# A helical minibinder against Methylomonas rhodanese

The starting design is a 63-residue minibinder that lays its second and third helices against rhodanese from Methylomonas.

Target sequence: MKKSIFLALSTLVVSFRLTAGELAEVGAEQLLDMQKNQNALVIDVRTEQEWQASGVIPQSRLLQSFDANGQIDQEAWSSQVEKLKTSPDQPVILVCRSGNRSAKLGKLLAEQKGMNQIYHLSSGIQGWIKSGKPVKPSCATVACN

Starting binder sequence: GYSVEERIAMLREIVDANDLLGIQLYVIMMEVMEDLNEKEEDRIFNEIWGKYKKKQAERAAAQ

The predicted pose of the binder on its target:
């Protein structure tokens, strides 16, 4: 019974791969669990100024998407996301300020690029901070994340 | 509630009057912007964070 429940939890983790081409939402606790237990790739898609202001989620990768004018090179950005992944099935969790930018980018990756296991932090870094979760100072280089 | 312009004025005074860490200012901005839409939040963030960075740069140059 308890081993079956544990296997069901492992199956539940796999079930986040149910449909290619769909974006799923996660909360802060689920992000932490996926980061620890599934090697999830957490990508903060905000601007450098925003990273400097709020700090970043520990162990996240920093990859700016939209510029200050709301413009993006979608092909270049999505190509960089692919390069950050360590396997095709690695979960990717996008993070922005409030969830709006990460929802748009998650749909781009899932629906247009056909990527599996695409998630976003639905309340963004604001929800993360409001729930009392820690942030770390951003670094000048990606290697510091 | 307060207009976007009134909120900017309040935040400018807070930045001028205090020696804040970046995260402290960010938390204050989150509270001041709680009931605004994303466009209004972006406007306030860009204005206030720009002012803060300029102040920090001026302080560094004066050392």
């Amino acid at each position: 019974m308890k081993k079956s429940i544990f296997l069901a939890l492992s199956t539940l983790v796999v079930s986040f791969r149910l449909t290619a081409g769909e974006l799923a939402e996660v909360g802060a606790e689920q992000l932490l669990d996926m980061q620890k237990n599934q090697n999830a790739l957490v990508i903060d898609v905000r601007t450098e100024q925003e990273w400097q202001a709020s700090g970043v989620i520990p162990q996240s990768r920093l990859l700016q998407s939209f510029d200050a004018n709301g413009q993006i090179d979608q092909e270049a950005w999505s190509s960089q996301v692919e390069k950050l992944k360590t396997s095709p099935d690695q979960p990717v969790i996008l993070v922005c300020r409030s969830g709006n930018r990460s929802a748009k980018l998650g749909k781009l990756l899932a629906e247009q690029k056909g990527m599996n296991q695409i998630y976003h932090l639905s309340s963004g870094i604001q929800g993360w901070i409001k729930s009392g979760k820690p942030v770390k100072p951003s670094c000048a280089t990606v290697a510091c994340n | 509630g307060y207009s976007v312009e009134e909120r900017i004025a309040m935040l400018r005074e807070i930045v001028d009057a205090n020696d804040l860490l970046g995260i402290q200012l960010y938390v204050i901005m989150m509270e001041v912007m709680e009931d605004l839409n994303e466009k209004e939040e972006d406007r306030i963030f860009n204005e206030i964070w720009g002012k803060y960075k300029k102040k920090q740069a001026e302080r560094a140059a004066a050392q």

On binder helix 2, Ile23 rests against target Ser54, Tyr26 spans target Ala53, Ser54 and Ile129, and Met30 lies on target Gln126, Ile129 and Lys130. On helix 3, Phe45 and Trp49 cover the target helix from Gln49 to Ala53. The beginning of helix 3 is acidic: Glu38 hydrogen-bonds to target Asn100, while Glu41 and Asp42 form salt bridges with Arg97 in a target loop.

All structures and changes in binding described here are computed predictions, and none has been checked by measurement.

## Around target Arg97, Ala53 and Gln126

The first variant carries E41Q, and predicted affinity rises sharply. Binder Glu41 pairs with target Arg97, whereas glutamine hydrogen-bonds to both Arg97 and target Gln126. Binder Glu38 also gains a hydrogen bond to target Ser98. With other acids already near the arginine, a neutral amide that links separate parts of the target is probably worth more than another charge. This variant becomes the running best.

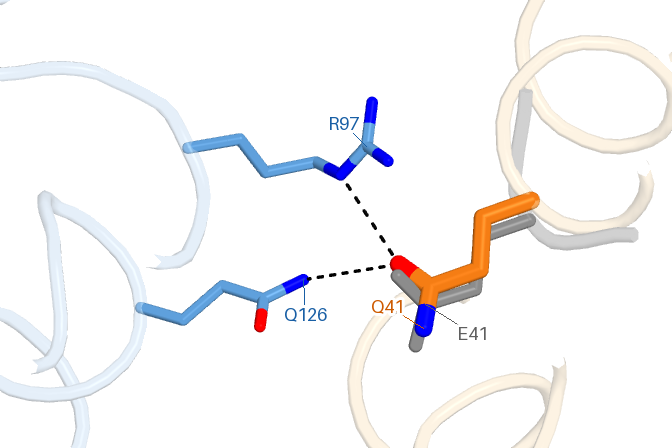
E41Q beside target Arg97 and Gln126, with the old side chain in gray, the new one in orange and target residues in blue. In every panel, a dashed line is a polar contact in that particular model; the discussion ignores those that don't recur across predictions.

With G22A, the modelled interaction gets much weaker. Gly22, on binder helix 2, only grazes target Ala53, and the alanine variant cannot be placed reliably, so its contacts are unknown. Alanine usually suits a helix, but here even a methyl group may prevent a close approach to the target. Glycine stays.

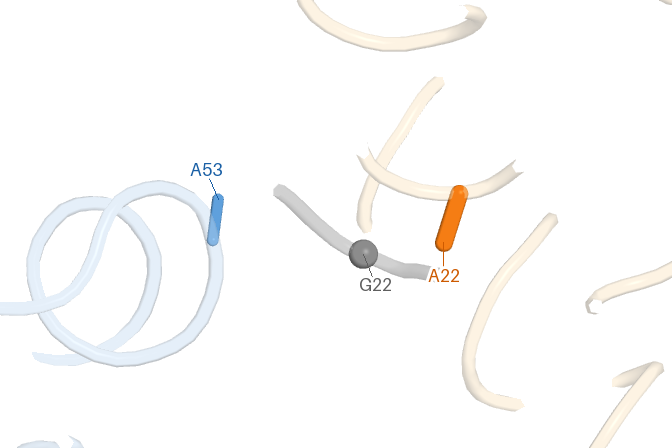
G22A laid onto the earlier design's pose, next to target Ala53.

E38N leaves predicted affinity about where it was. In the running best, binder Glu38 forms a salt bridge with target Arg97 and hydrogen bonds with Ser98 and Asn100. Asparagine gives up the charge and the Asn100 contact but hydrogen-bonds to Ser98 and Arg97, including a backbone bond to the latter. Binder Trp49 also gains a hydrogen bond to target Gln49. The new bonds appear to offset the lost ones, and the substitution is not carried forward.

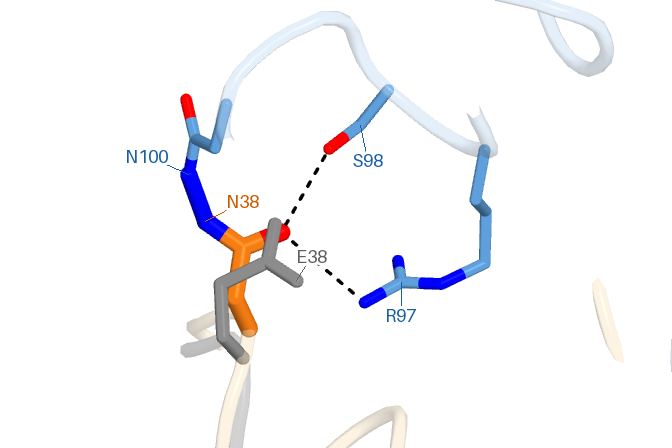
E38N with target Arg97, Ser98 and Asn100.

The modelled interaction is also essentially unchanged by M30I. On binder helix 2, methionine lies against target Gln126 and Ile129, while isoleucine lies against Gln126 and Lys130. Either nonpolar side chain seems able to cover this stretch of target helix, and the running best keeps Met30.

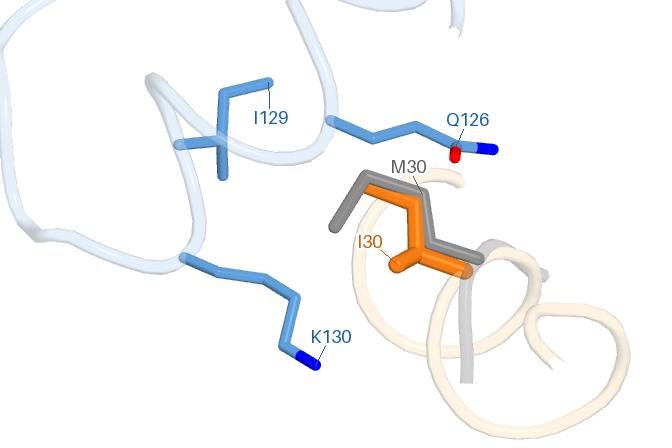
M30I against target Gln126, Ile129 and Lys130.

## Helix 3 beside target Gln49

N46Y raises predicted affinity. Asn46, on binder helix 3, has no lasting contact with the target. Tyrosine reaches farther, resting against target Gln49 and Ala68 and hydrogen-bonding to Thr47. Elsewhere, binder Glu38 gains a backbone hydrogen bond to target Arg97, and binder Asp42 comes near the like charge of target Glu50. A ring with a polar tip plausibly suits this partly polar patch well enough to outweigh any repulsion. The running best now carries E41Q and N46Y.

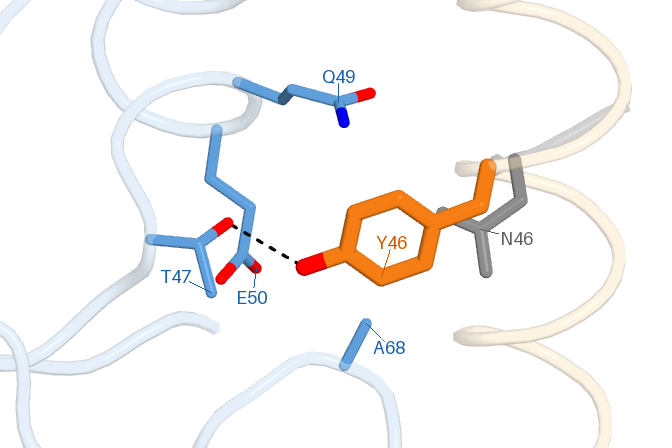
N46Y among target Thr47, Gln49, Glu50 and Ala68.

One turn along the helix, W49Q lowers predicted affinity. The binder's tryptophan covers target Gln49, Gln52 and Ala53, and the glutamine replacing it no longer reaches Gln52. The backbone hydrogen bond between binder Glu38 and target Arg97 is lost too. A narrow, flexible amide is likely a poorer cover for the helix than a broad indole, and Trp49 is retained.

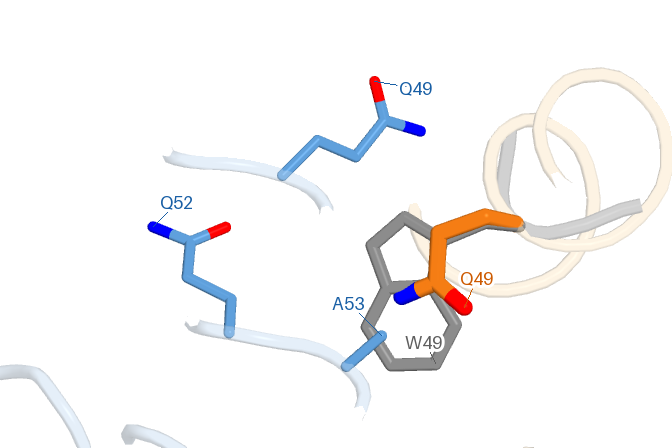
Binder substitution W49Q opposite target Gln49, Gln52 and Ala53.

## The target's Arg97 loop and the flanks of binder helix 2

Predicted affinity falls steeply with E38L. Binder Glu38 at this stage forms salt bridges with target Arg97 and Arg101, a backbone hydrogen bond with Arg97 and a hydrogen bond with Asn100. Leucine merely leans on Asn100. Its hydrocarbon side chain can neither balance the arginines nor accept a hydrogen bond, which probably explains the loss. The variant is set aside.

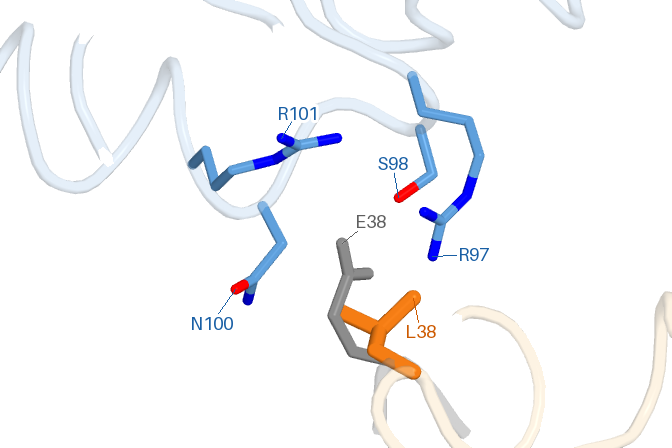
E38L with target Arg97, Ser98, Asn100 and Arg101.

I23Y makes no appreciable difference to the modelled interaction. Ile23, on binder helix 2, touches target Ser54, and tyrosine extends that contact to Ile129 and Val135. The contacts do not explain why the wider footprint brings no benefit. Isoleucine remains.

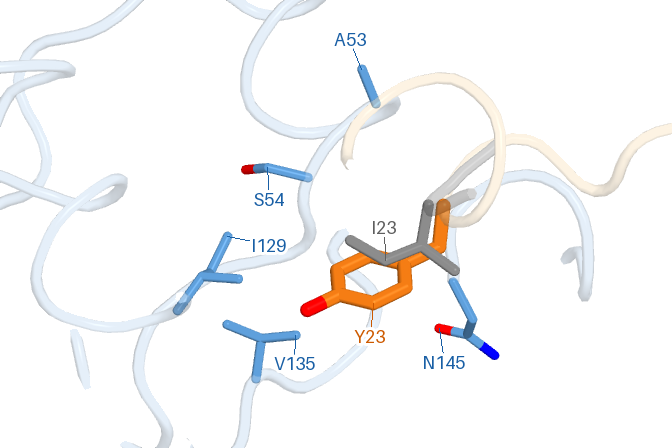
I23Y near target Ala53, Ser54, Ile129, Val135 and Asn145.

At the end of the same helix, M33F leaves predicted affinity level. Binder Met33 only brushes target Arg97 and Gln126, and phenylalanine finds no stable partner. Binder Met30 loses its contact with target Ile129, and binder Gln41 its hydrogen bond to target Gln126, without evident cost. That cautions against crediting the effect of E41Q to the Gln126 bond alone. The running best is unchanged.

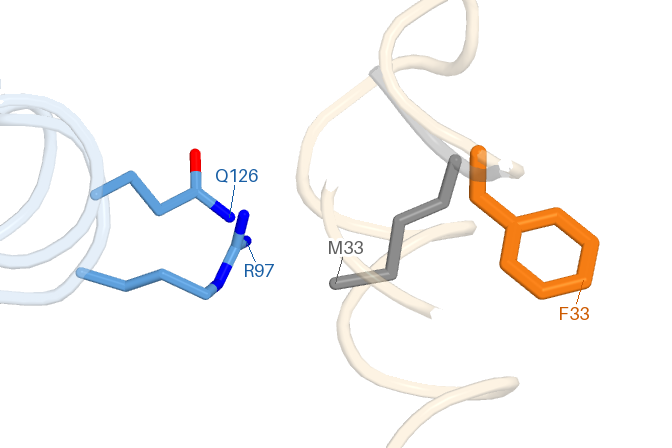
M33F with target Arg97 and Gln126.

The modelled interaction gets weaker with D42S. Binder Asp42 forms a salt bridge with target Arg97 while sitting close to target Glu50. Serine removes that pairing of like charges but hardly reaches the arginine. The attraction apparently counts for more than the repulsion, and aspartate stays.

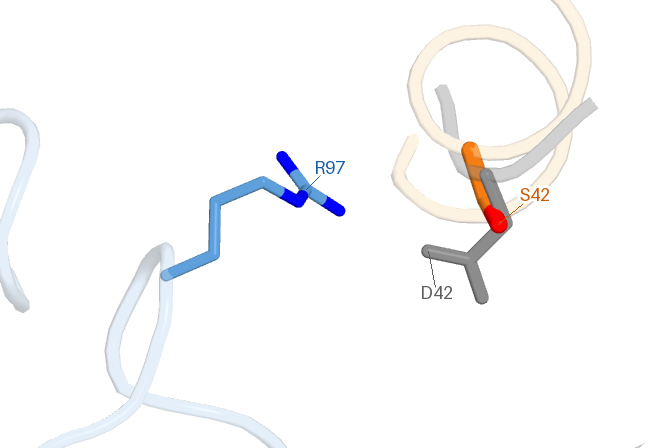
D42S beside target Arg97.

## The aromatic face of binder helix 3

F45V brings a large fall in predicted affinity. Binder Phe45 lies across target Gln49, Glu50 and Ala53, and with valine in its place the complex has no dependable modelled arrangement. A short, branched side chain presumably cannot fill the space the ring occupies, and valine is also less at home in a helix. Phenylalanine is kept.

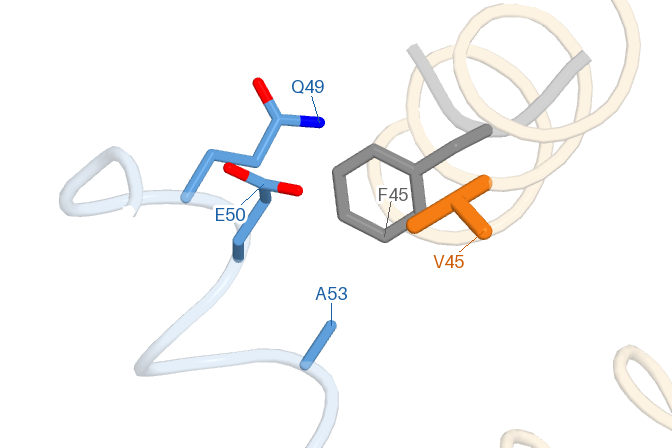
F45V opposite target Gln49, Glu50 and Ala53.

With W49F, the modelled interaction weakens. Phenylalanine meets the same target residues as the binder's tryptophan, namely Gln49, Gln52 and Ala53, so the contacts alone do not account for the result. Taken with W49Q, it suggests that the breadth of the indole matters beyond aromatic character. Trp49 again remains.

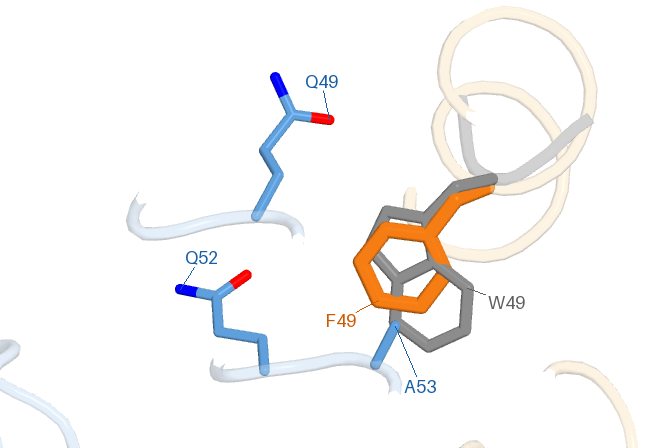
W49F against target Gln49, Gln52 and Ala53.

## Around the turn between binder helices 2 and 3

Predicted affinity holds roughly steady with M33N. The light touch of binder Met33 on target Arg97 and Gln126 gives way to an asparagine with no persistent contact. Since an aromatic ring and a small amide are both tolerated, this position probably contributes little to recognition. The substitution is not adopted.

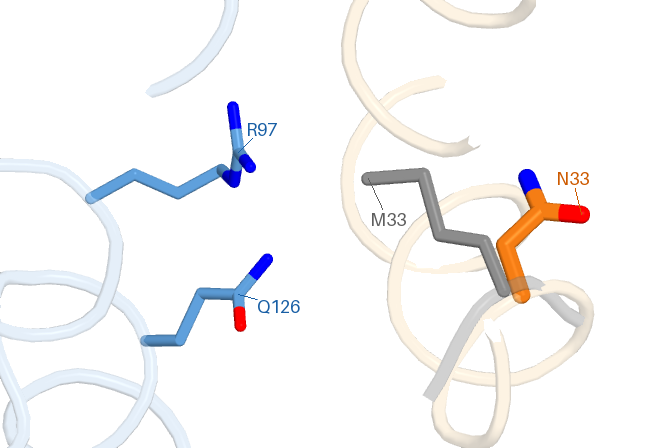
M33N near target Arg97 and Gln126.

E38Q makes the modelled interaction much weaker. The binder's glutamine still touches and hydrogen-bonds to target Asn100, but it loses the salt bridges to Arg97 and Arg101 and the backbone bond to Arg97. Binder Asp42 is no longer close to target Glu50, which evidently does not compensate. Charge alone is an incomplete explanation, because neutral asparagine is tolerated, albeit in a design without Tyr46. A hold on Arg97 fits better, since glutamate and asparagine have one while leucine and glutamine do not. Glu38 stays.

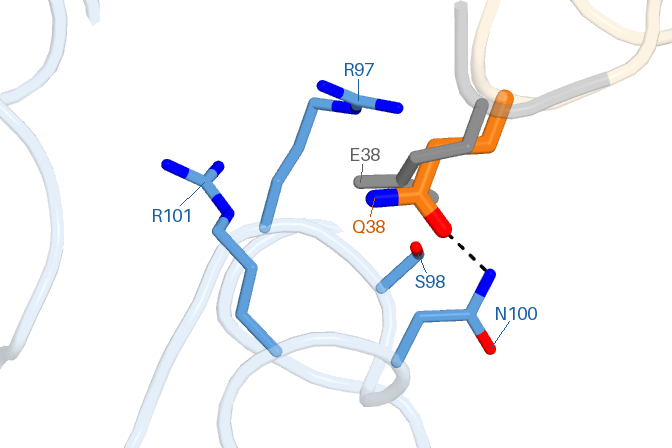
E38Q among target Arg97, Ser98, Asn100 and Arg101.

For M30E, predicted affinity drops sharply. Glutamate keeps the binder in contact with target Gln126 and adds a hydrogen bond there, but it leaves target Ile129, and binder Glu38 loses its backbone bond to target Arg97. Isoleucine also leaves Ile129 and pays no penalty, so the likelier cause is the cost of partly burying a charge where a nonpolar side chain sat. Methionine is retained.

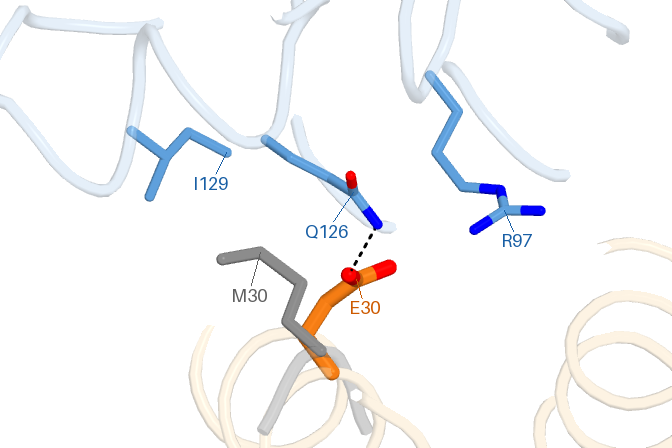
M30E with target Arg97, Gln126 and Ile129.

Q41E restores the starting residue, and predicted affinity falls. The hydrogen bonds from binder Gln41 to target Arg97 and Gln126 give way to a salt bridge with Arg97, and binder Glu38 loses its hydrogen bond to target Asn100. The effect is less pronounced than that of E41Q but agrees with it, possibly because an extra acid disturbs the neighboring polar contacts. The running best keeps glutamine.

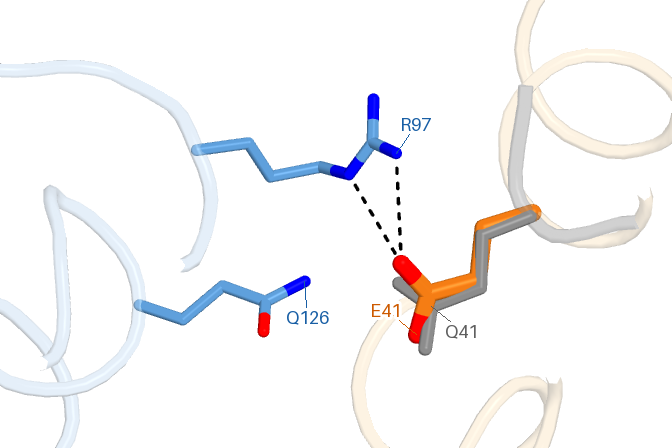
Q41E beside target Arg97 and Gln126.

With D35G, the modelled interaction gets stronger. Position 35 lies in the binder loop joining helices 2 and 3, and neither aspartate nor glycine makes sustained contact with the target, so direct contacts offer no explanation. Glycine may let the loop turn more easily, or removing a charge may relieve an acidic stretch of the binder. The substitution joins the running best.

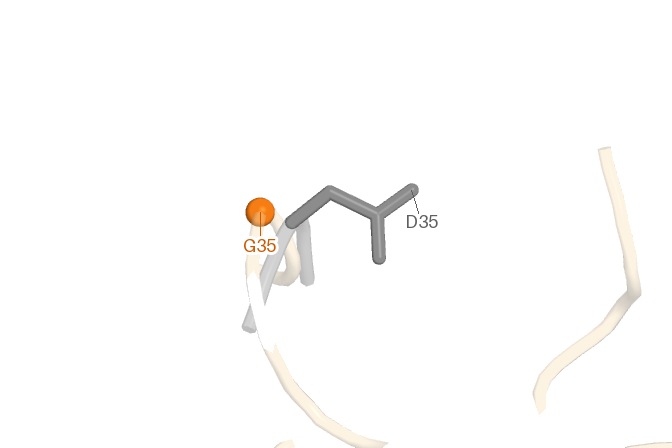
D35G in the binder loop, with no target residue near enough to be drawn.

## The interface as a whole

The best design of the series combines D35G, E41Q and N46Y. Its predicted affinity is far above that of the starting design, and its interface is modelled with confidence. The model also shows a salt bridge from binder Glu34 to target Lys130 and a hydrogen bond from binder Lys53 to target Gln52, although neither binder residue is substituted.

Final binder sequence: GYSVEERIAMLREIVDANDLLGIQLYVIMMEVMEGLNEKEQDRIFYEIWGKYKKKQAERAAAQ

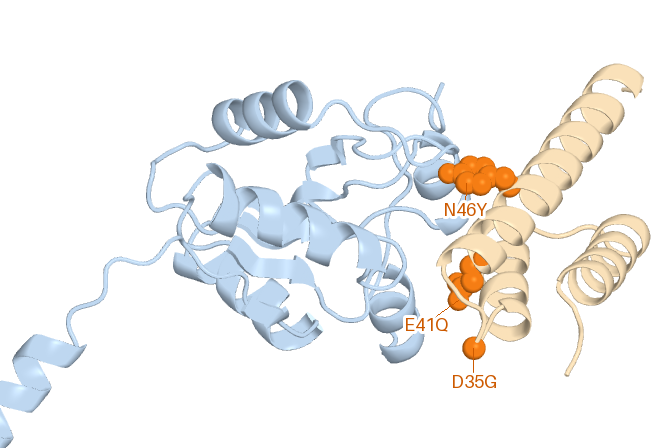
The whole final complex, with the target in pale blue, the binder in pale orange and the side chains that differ from the start as orange spheres.

Along the target helix from Gln49 to Ala53, the predictions favor broad aromatic side chains on the binder: phenylalanine at 45, tryptophan at 49, and a tyrosine at 46 that also reaches target Thr47 and Ala68. They favor glycine at binder position 22, close to target Ala53, and a nonpolar residue such as methionine or isoleucine at 30, against target Gln126. Binder Tyr26 lies between these patches but is untested, while positions 23 and 33 tolerate the substitutions tried.

Around target Arg97, the predictions favor a particular polar arrangement on the binder: a residue at 38 that engages the arginine, as glutamate or asparagine does, a neutral glutamine at 41 and an aspartate at 42, with glycine at 35 in the preceding loop. They argue against shrinking the rings at 45 and 49, adding bulk at 22, placing an acid at 30 or 41, and giving up the contacts that positions 38 and 42 make with the target's Arg97.